# Tuning an antibody Fv against a Burkholderia CsgH-like domain-containing protein

Target, a CsgH-like domain-containing protein from Burkholderia: MVGIHDLNAYFDIAASAGGVNIVPHVQAAAPVDVSYSLRITKTGGAGSASLTRSGESRLAGGEDRPLATMRLSVDSGDICKATLVLHVNGEHAEYSVDCNPQRASN

Starting Fv, numbered sequentially along each chain: VH: QITLKESGPTLVKPTQTLTLTCTFSGFSLATSFFIVSWIRQPPGKALEWLALIFFFDIKINNPSLKSRLTVTKDTSKNQVVLTMTNMDPVDTATYYCARRTSNPGFAYWGQGTLVTVSS VL: DIQMTQSPSSLSTSVGDRVTITCRASQGIFDDLAWYQQKPGKAPKLLIYEASTLQSGVASRFSGSGSGTDFTFTISSLQPEDVATYFCQQGYLDISTFGQGTKLEIK

In silico complex, binder last:
Amino acid sequence: MVGIHDLNAYFDIAASAGGVNIVPHVQAAAPVDVSYSLRITKTGGAGSASLTRSGESRLAGGEDRPLATMRLSVDSGDICKATLVLHVNGEHAEYSVDCNPQRASN
Amino acid sequence: QITLKESGPTLVKPTQTLTLTCTFSGFSLATSFFIVSWIRQPPGKALEWLALIFFFDIKINNPSLKSRLTVTKDTSKNQVVLTMTNMDPVDTATYYCARRTSNPGFAYWGQGTLVTVSS
Amino acid sequence: DIQMTQSPSSLSTSVGDRVTITCRASQGIFDDLAWYQQKPGKAPKLLIYEASTLQSGVASRFSGSGSGTDFTFTISSLQPEDVATYFCQQGYLDISTFGQGTKLEIK
Repeated sequence: MVGIHDLNAYFDIAASAGGVNIVPHVQAAAPVDVSYSLRITKTGGAGSASLTRSGESRLAGGEDRPLATMRLSVDSGDICKATLVLHVNGEHAEYSVDCNPQRASN
Repeated sequence: QITLKESGPTLVKPTQTLTLTCTFSGFSLATSFFIVSWIRQPPGKALEWLALIFFFDIKINNPSLKSRLTVTKDTSKNQVVLTMTNMDPVDTATYYCARRTSNPGFAYWGQGTLVTVSS
Repeated sequence: DIQMTQSPSSLSTSVGDRVTITCRASQGIFDDLAWYQQKPGKAPKLLIYEASTLQSGVASRFSGSGSGTDFTFTISSLQPEDVATYFCQQGYLDISTFGQGTKLEIK
């Protein structure tokens, strides 16, 4: 039985025209069904924004699965936090990153 | 088949607190990630989003109403509950609960319940 | 908040005609726009999500296009059962906002 610690999760964060693309990924060595919750918050001079998504995905063994594509406008002074929660077979884990590419590179 | 059904009072007096319940069938609040929203529609007017709740009791309220709104869930009853304080005649509307799928659109709606606020 | 401006507010046309409804967002929402049909006394029915993707079970005469701030909803050939009010909705931010609607009638 695949457990939450048998998964690898990461964020692909890339600059785009006028902002950032944020794509959470999940990898598993064996077939597994995952549920996920994704929240992105931004705070800064122009105010705050909140985006949430959720879903379910069936992974094949050895698959690297992009769960969602999130797009957001960010300025260099903004605080951007992306939080992914995964649920697998009664277990869960949380993954967070700084999603402002001007800040994350440093 | 996933279904949602709103229940609660249909007539409320000004200043009273409204409590509405959304009951789910066809999926479990205890075992599924979900985003459930409350949305209302005054007669003949546009839909207005009120609040959402999702896994781990994270809640987001419409800022124009946030001091009046409370959203909770009861996983043992498969229900989400909206409480709205200090009701006023302008709050007369049909109240819906709705669930998003993996995309931002609302694919699942309850049939709605009309709440009239008058003395 | 992201304001959604929908036009026209009402439209009266004939069976078989092409119908076009527009929706403009006050700021960029990428393609995170949905279209709904609502008949009197009923909940909204999702027709299109992500600006152009048909919801399962929705007739192919319904279509959507656009990105950024300007969006279009089209019925290619109006049918009698399409008499309803149609709404756009931005689903980009958690605080969802809806257009005021377009009441579609057959003359």

Every structure and binding effect described here comes from computation, not measurement.

## Step 1

Heavy-chain F56 rests on target V85 and H92, light-chain D31 salt-bridges target R71, and light-chain G91's backbone hydrogen-bonds to target R53. What does heavy-chain F56V + light-chain D31G + G91K do?

The trio is predicted to be tolerated, and the start remains the incumbent, or running best. The salt bridge disappears, lysine only grazes target R53, and valine meets target H87 in a shifted pose that may offset the losses.

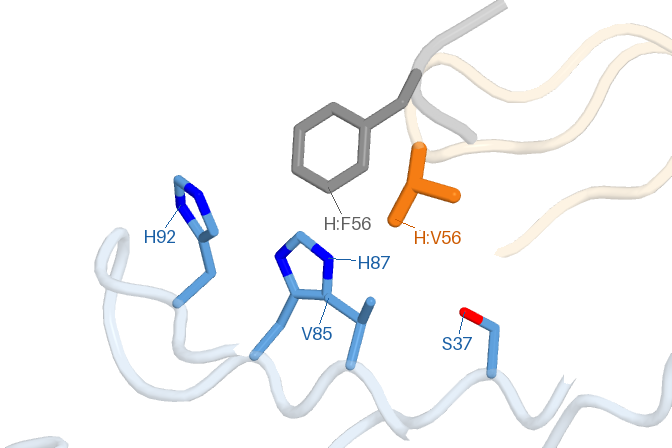
Heavy-chain F56V (old side chain gray, new orange) with target V85, H87 and H92 (blue). Each close-up shows one of several predicted models, with close polar atoms joined by dashes; only those that persist from model to model count as bonds in the text.

## Step 2

Light-chain Y92 lies against target L51 and hydrogen-bonds with R53 and R71. How does Y92D fare?

It is predicted to impair binding severely. No reliable pose emerges, but aspartate probably cannot replace the ring's packing.

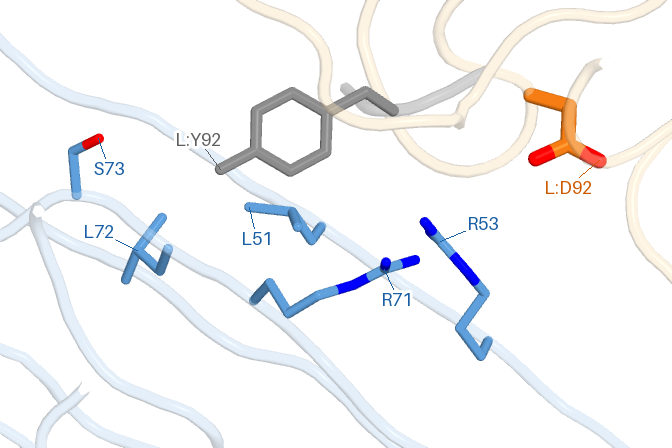
Light-chain Y92D, overlaid on the incumbent's pose, with target L51, R53 and R71.

## Step 3

Light-chain D94 hydrogen-bonds to target S50 and T52, while heavy-chain F56 covers target V85 and H92. What follows from heavy-chain F56I + light-chain D94Y?

The pair is predicted to be very damaging, leaving the pose uncertain. Since step 1 tolerated losing that phenylalanine, losing the aspartate's hydrogen bonds is the likelier cause.

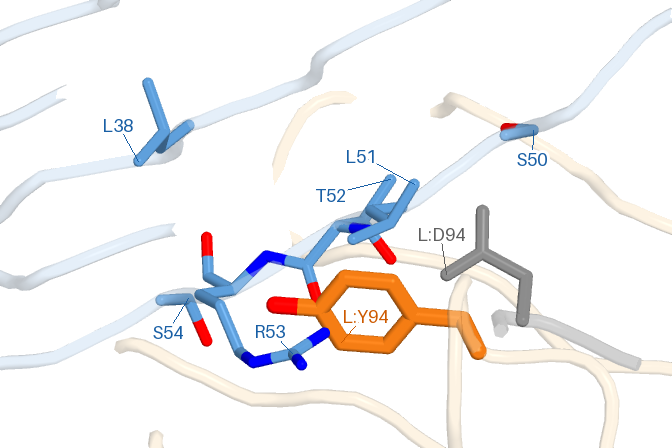
Light-chain D94Y, overlaid on the incumbent's pose, with target S50, L51 and T52.

## Step 4

Light-chain Y92 and D94 both contact the target strand around L51. What about Y92L + D94Q?

Predicted binding is greatly impaired, with no dependable pose. Leucine stays hydrophobic and glutamine polar, so shape or charge may matter too.

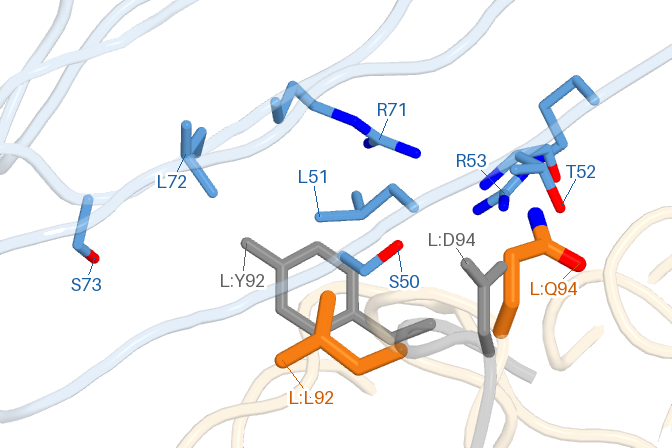
Light-chain Y92L + D94Q, overlaid on the incumbent's pose, with target S50–R53 and R71–S73.

## Step 5

Heavy-chain F33 spans target S35–S37 and V85–H87, whereas heavy-chain I60 only brushes target R39 and S50. What does F33Y + I60T bring?

It is predicted to improve binding and becomes the incumbent. Tyrosine touches target S35, its backbone hydrogen-bonds to target S54, and threonine bonds to target R39. Added polar contacts may explain the gain, though neither replacement is isolated.

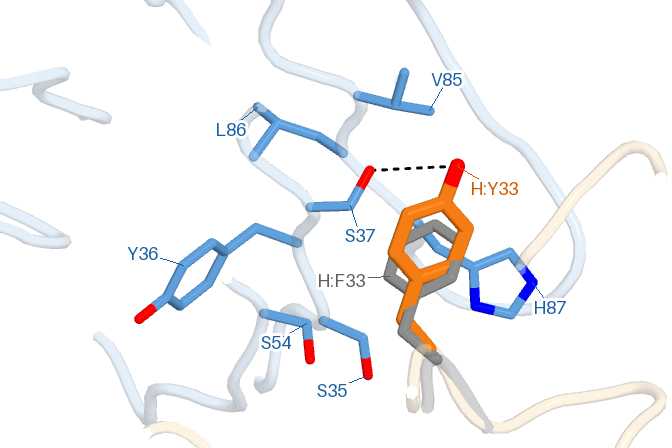
Heavy-chain F33Y with target S35, S54 and H87.

## Step 6

Heavy-chain F55 meets target H87, light-chain F30 target R71 and L72, and light-chain L93 target L51. How does heavy-chain F55N + light-chain F30W + L93F compare?

This set is predicted to be damaging. On the target, asparagine bonds to S37, tryptophan keeps only R71, and phenylalanine moves to A49. Lost packing against the leucines may contribute.

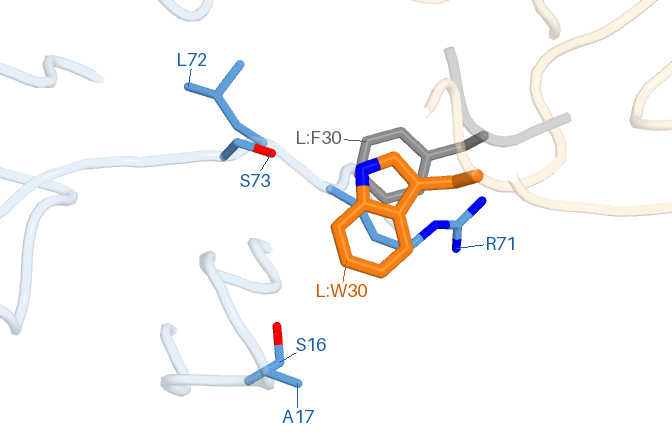
Light-chain F30W with target R71 and L72.

## Step 7

Heavy-chain Y33 contacts target S35 and S54, heavy-chain F55 target H87, and light-chain D94 target S50–T52. What happens with heavy-chain Y33T + F55E + light-chain D94L?

Severe damage to binding is predicted, and the Fv cannot be placed reliably. Leucine's inability to form side-chain hydrogen bonds is one plausible cause.

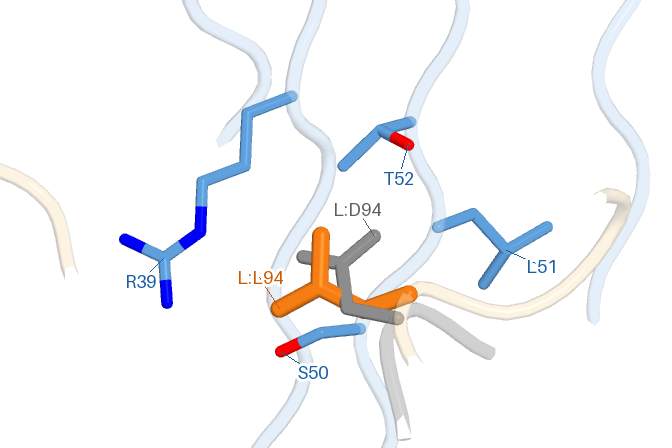
Light-chain D94L with target S50, L51 and T52.

## Step 8

Heavy-chain F54 leans on target T52. What does F54D change?

The replacement is predicted to be tolerated, and the incumbent stays. Aspartate hydrogen-bonds to target S37, perhaps balancing the lost packing.

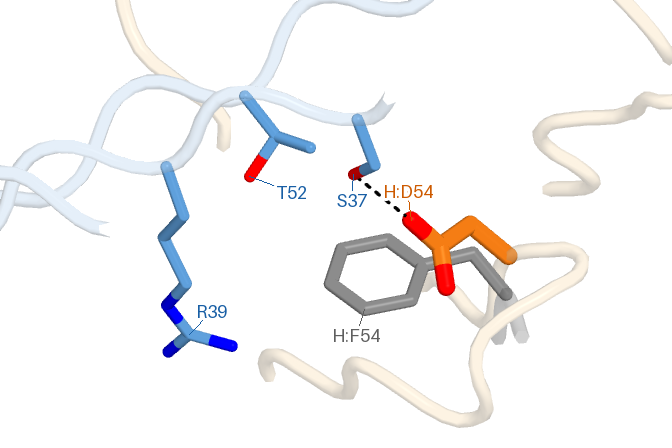
Heavy-chain F54D with target S37, R39 and T52.

## Step 9

Heavy-chain I58 scarcely reaches target R39. How does I58D fare?

Predicted binding is essentially unchanged. Aspartate also only skims R39, apparently too loosely for the opposite charges to help.

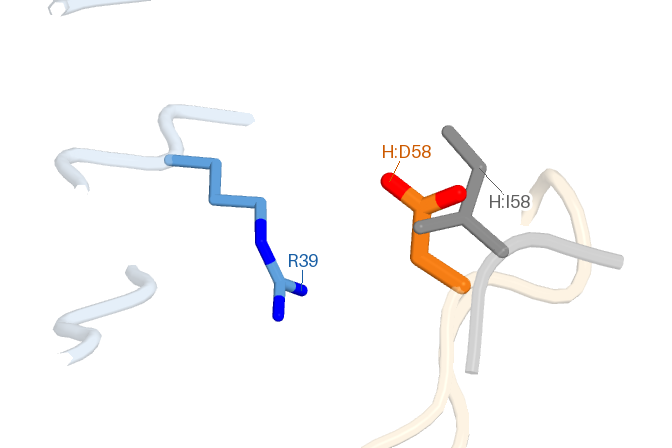
Heavy-chain I58D with target R39.

## Step 10

Heavy-chain I35 sits against target T52 and R53, and light-chain F30 against target R71 and L72. What comes of heavy-chain I35T + light-chain F30V?

Together they are predicted to impair binding. Threonine's backbone bonds to target S54, while valine retains only target R71. The smaller side chains probably bury less surface.

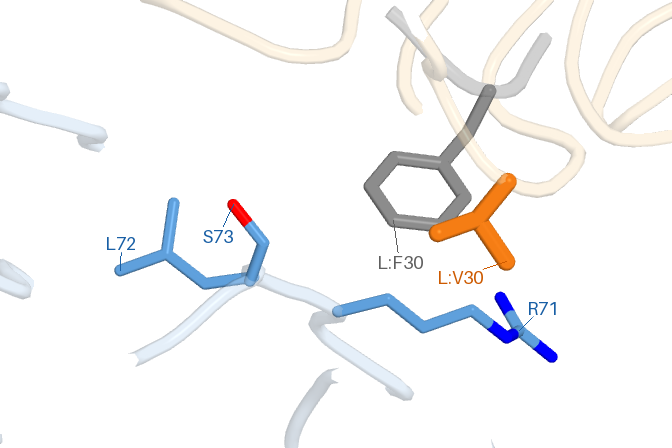
Light-chain F30V with target R71 and L72.

## Step 11

Heavy-chain Y33 touches target S35 and S54, heavy-chain F54 target T52, and light-chain F30 target R71 and L72. What about heavy-chain Y33F + F54S + light-chain F30Y?

The combination is predicted to be damaging. In a shifted pose, phenylalanine meets target D33, S35 and E56, while serine and tyrosine make only glancing contact, which may explain the loss.

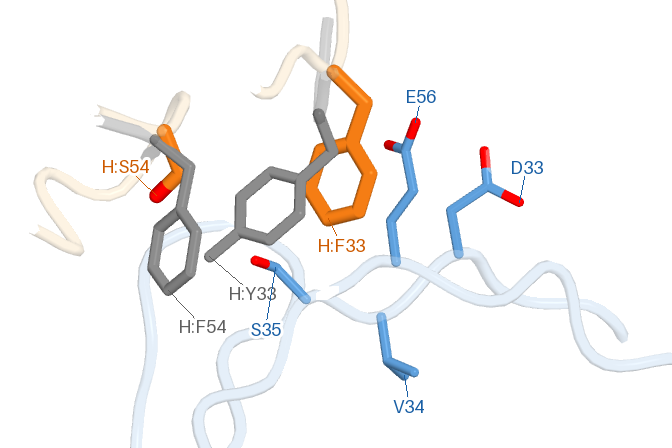
Heavy-chain Y33F + F54S, with the incumbent overlaid on the new pose, near target D33, S35 and E56.

## Step 12

Heavy-chain F56 touches target H92. Heavy-chain R100 bonds to target T52's backbone near the like-charged target R53, which salt-bridges light-chain D32. What does heavy-chain F56L + R100N + light-chain D32Q do?

It is predicted to be tolerated, without displacing the incumbent. Leucine and asparagine largely disengage, and glutamine hydrogen-bonds to target R53. Reduced repulsion may offset the lost contacts.

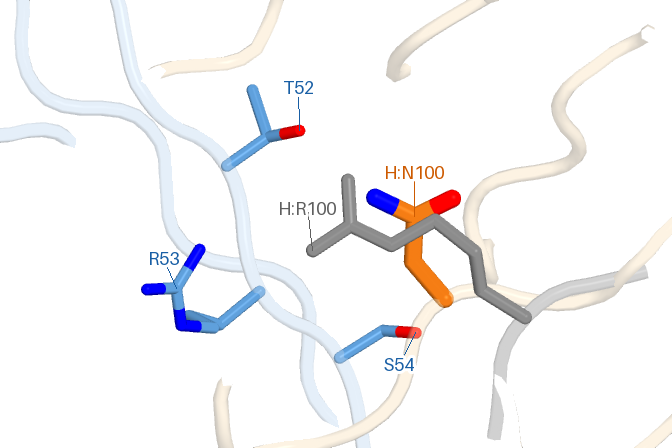
Heavy-chain R100N with target T52, R53 and S54.

## Step 13

Heavy-chain T31 has no lasting target contact. What is the effect of T31D?

Little change in binding is predicted. Aspartate finds no partner either, suggesting a peripheral position.

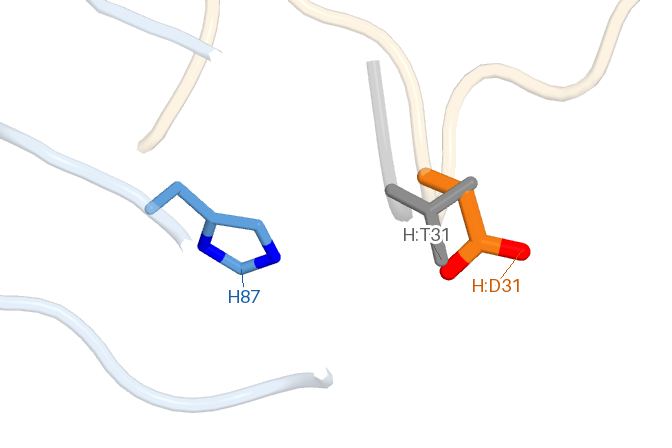
Heavy-chain T31D with target H87.

## Step 14

Heavy-chain F54 rests on target T52, and heavy-chain S102 grazes target R53 and S54. How does F54D + S102Y compare?

The pair is predicted to be neutral. Aspartate again bonds to target S37, while tyrosine merely brushes target S54 and G55, so its bulk seems to add little.

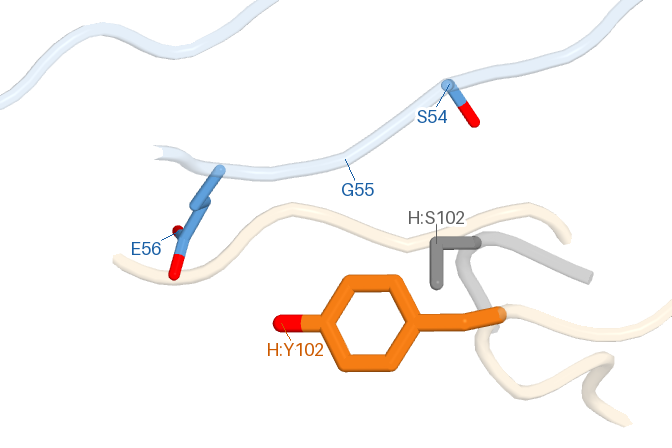
Heavy-chain S102Y with target S54, G55 and E56.

## Step 15

Heavy-chain Y33 contacts target S35 and S54, while heavy-chain I58 and light-chain G91 skim target R39 and R53, respectively. What follows from heavy-chain Y33F + I58D + light-chain G91D?

This set is predicted to be advantageous and becomes the incumbent. Phenylalanine spreads over target S35–S37, V85 and H87, but neither aspartate makes firm contact. Broader packing or longer-range attraction to the target arginines could contribute, although I58D alone was neutral.

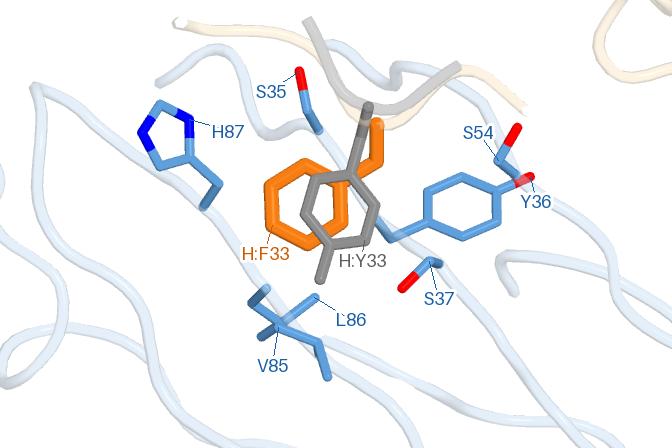
Heavy-chain Y33F with target S35–S37, V85 and H87.

## Step 16

Light-chain Y92 now lies against target L51 and L72 and hydrogen-bonds to S73. What does Y92M bring?

It is predicted to impair binding sharply. Methionine hardly reaches target L51 and R71, suggesting that a flexible hydrophobic chain cannot replace the ring and hydroxyl.

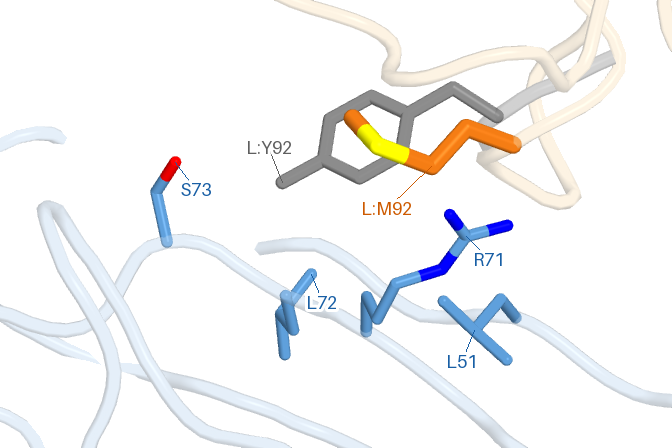
Light-chain Y92M with target L51 and R71–S73.

## Step 17

Heavy-chain F54 now presses on target R39 and T52. How does F54D fare in this setting?

It is predicted to improve binding greatly and is carried forward. Aspartate keeps the target T52 contact, while heavy-chain D58 settles against target R39 in a salt bridge. Removing the ring may open that arginine to D58, which steps 8 and 14 lacked.

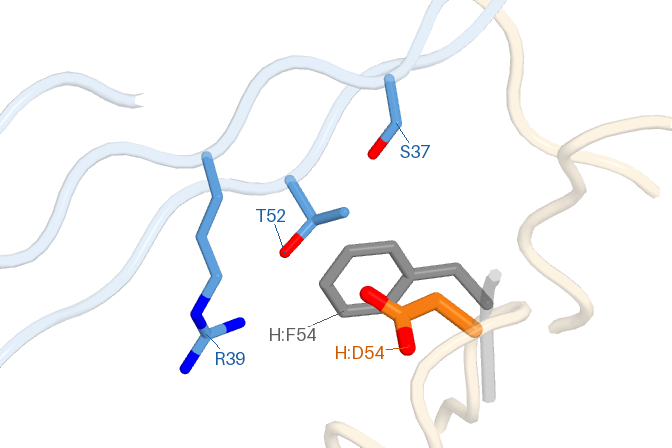
Heavy-chain F54D with target S37, R39 and T52.

## Step 18

Heavy-chain S32 brushes target S35, heavy-chain D54 touches target T52, and light-chain D94 bonds to target S50 and T52. What happens with heavy-chain S32L + D54R + light-chain D94K?

The trio is predicted to be highly damaging, with no trustworthy pose. Reversing the charges plausibly breaks hydrogen bonds and repels this arginine-rich target face.

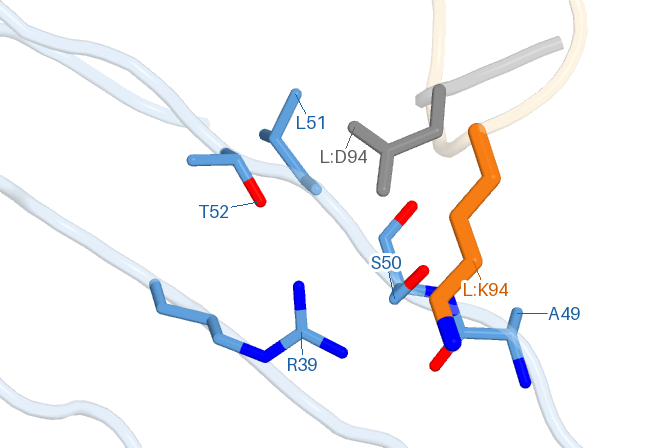
Light-chain D94K, overlaid on the incumbent's pose, with target R39, S50 and T52.

## What the predictions favor

The best design, from step 17, carries heavy-chain F54D + I58D + I60T + light-chain G91D and is predicted to bind far better than the start: VH: QITLKESGPTLVKPTQTLTLTCTFSGFSLATSFFIVSWIRQPPGKALEWLALIDFFDDKTNNPSLKSRLTVTKDTSKNQVVLTMTNMDPVDTATYYCARRTSNPGFAYWGQGTLVTVSS VL: DIQMTQSPSSLSTSVGDRVTITCRASQGIFDDLAWYQQKPGKAPKLLIYEASTLQSGVASRFSGSGSGTDFTFTISSLQPEDVATYFCQQDYLDISTFGQGTKLEIK

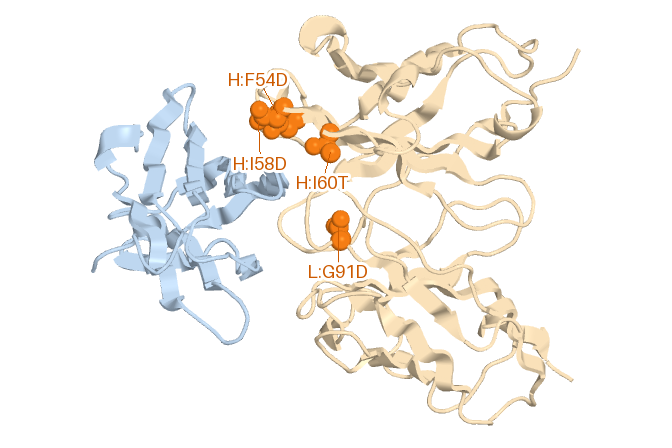
The final complex, with the target pale blue, the Fv pale orange and side chains differing from the start as orange spheres.

The predictions favor keeping light-chain Y92 against target L72 and S73, and light-chain D94 hydrogen-bonded along the target S50–T52 strand. Every variant replacing either fares much worse, although D94 never changes alone.

They also favor hydrophobic cover: heavy-chain F33 across the target strands bearing S35 and V85, heavy-chain I35 over target T52–S54, and light-chain F30 beside target R71 and L72. Acidic side chains complement the target arginines, with heavy-chain D58 pairing with target R39, light-chain D91 with target R53, and light-chain D31 with target R71.

Acids help only in context: heavy-chain D54 gives a predicted gain only after the step 15 replacements. The changes to avoid are losing the ring at light-chain 92 and, judging from combined replacements, shrinking the hydrophobic cover or turning the interface aspartates basic.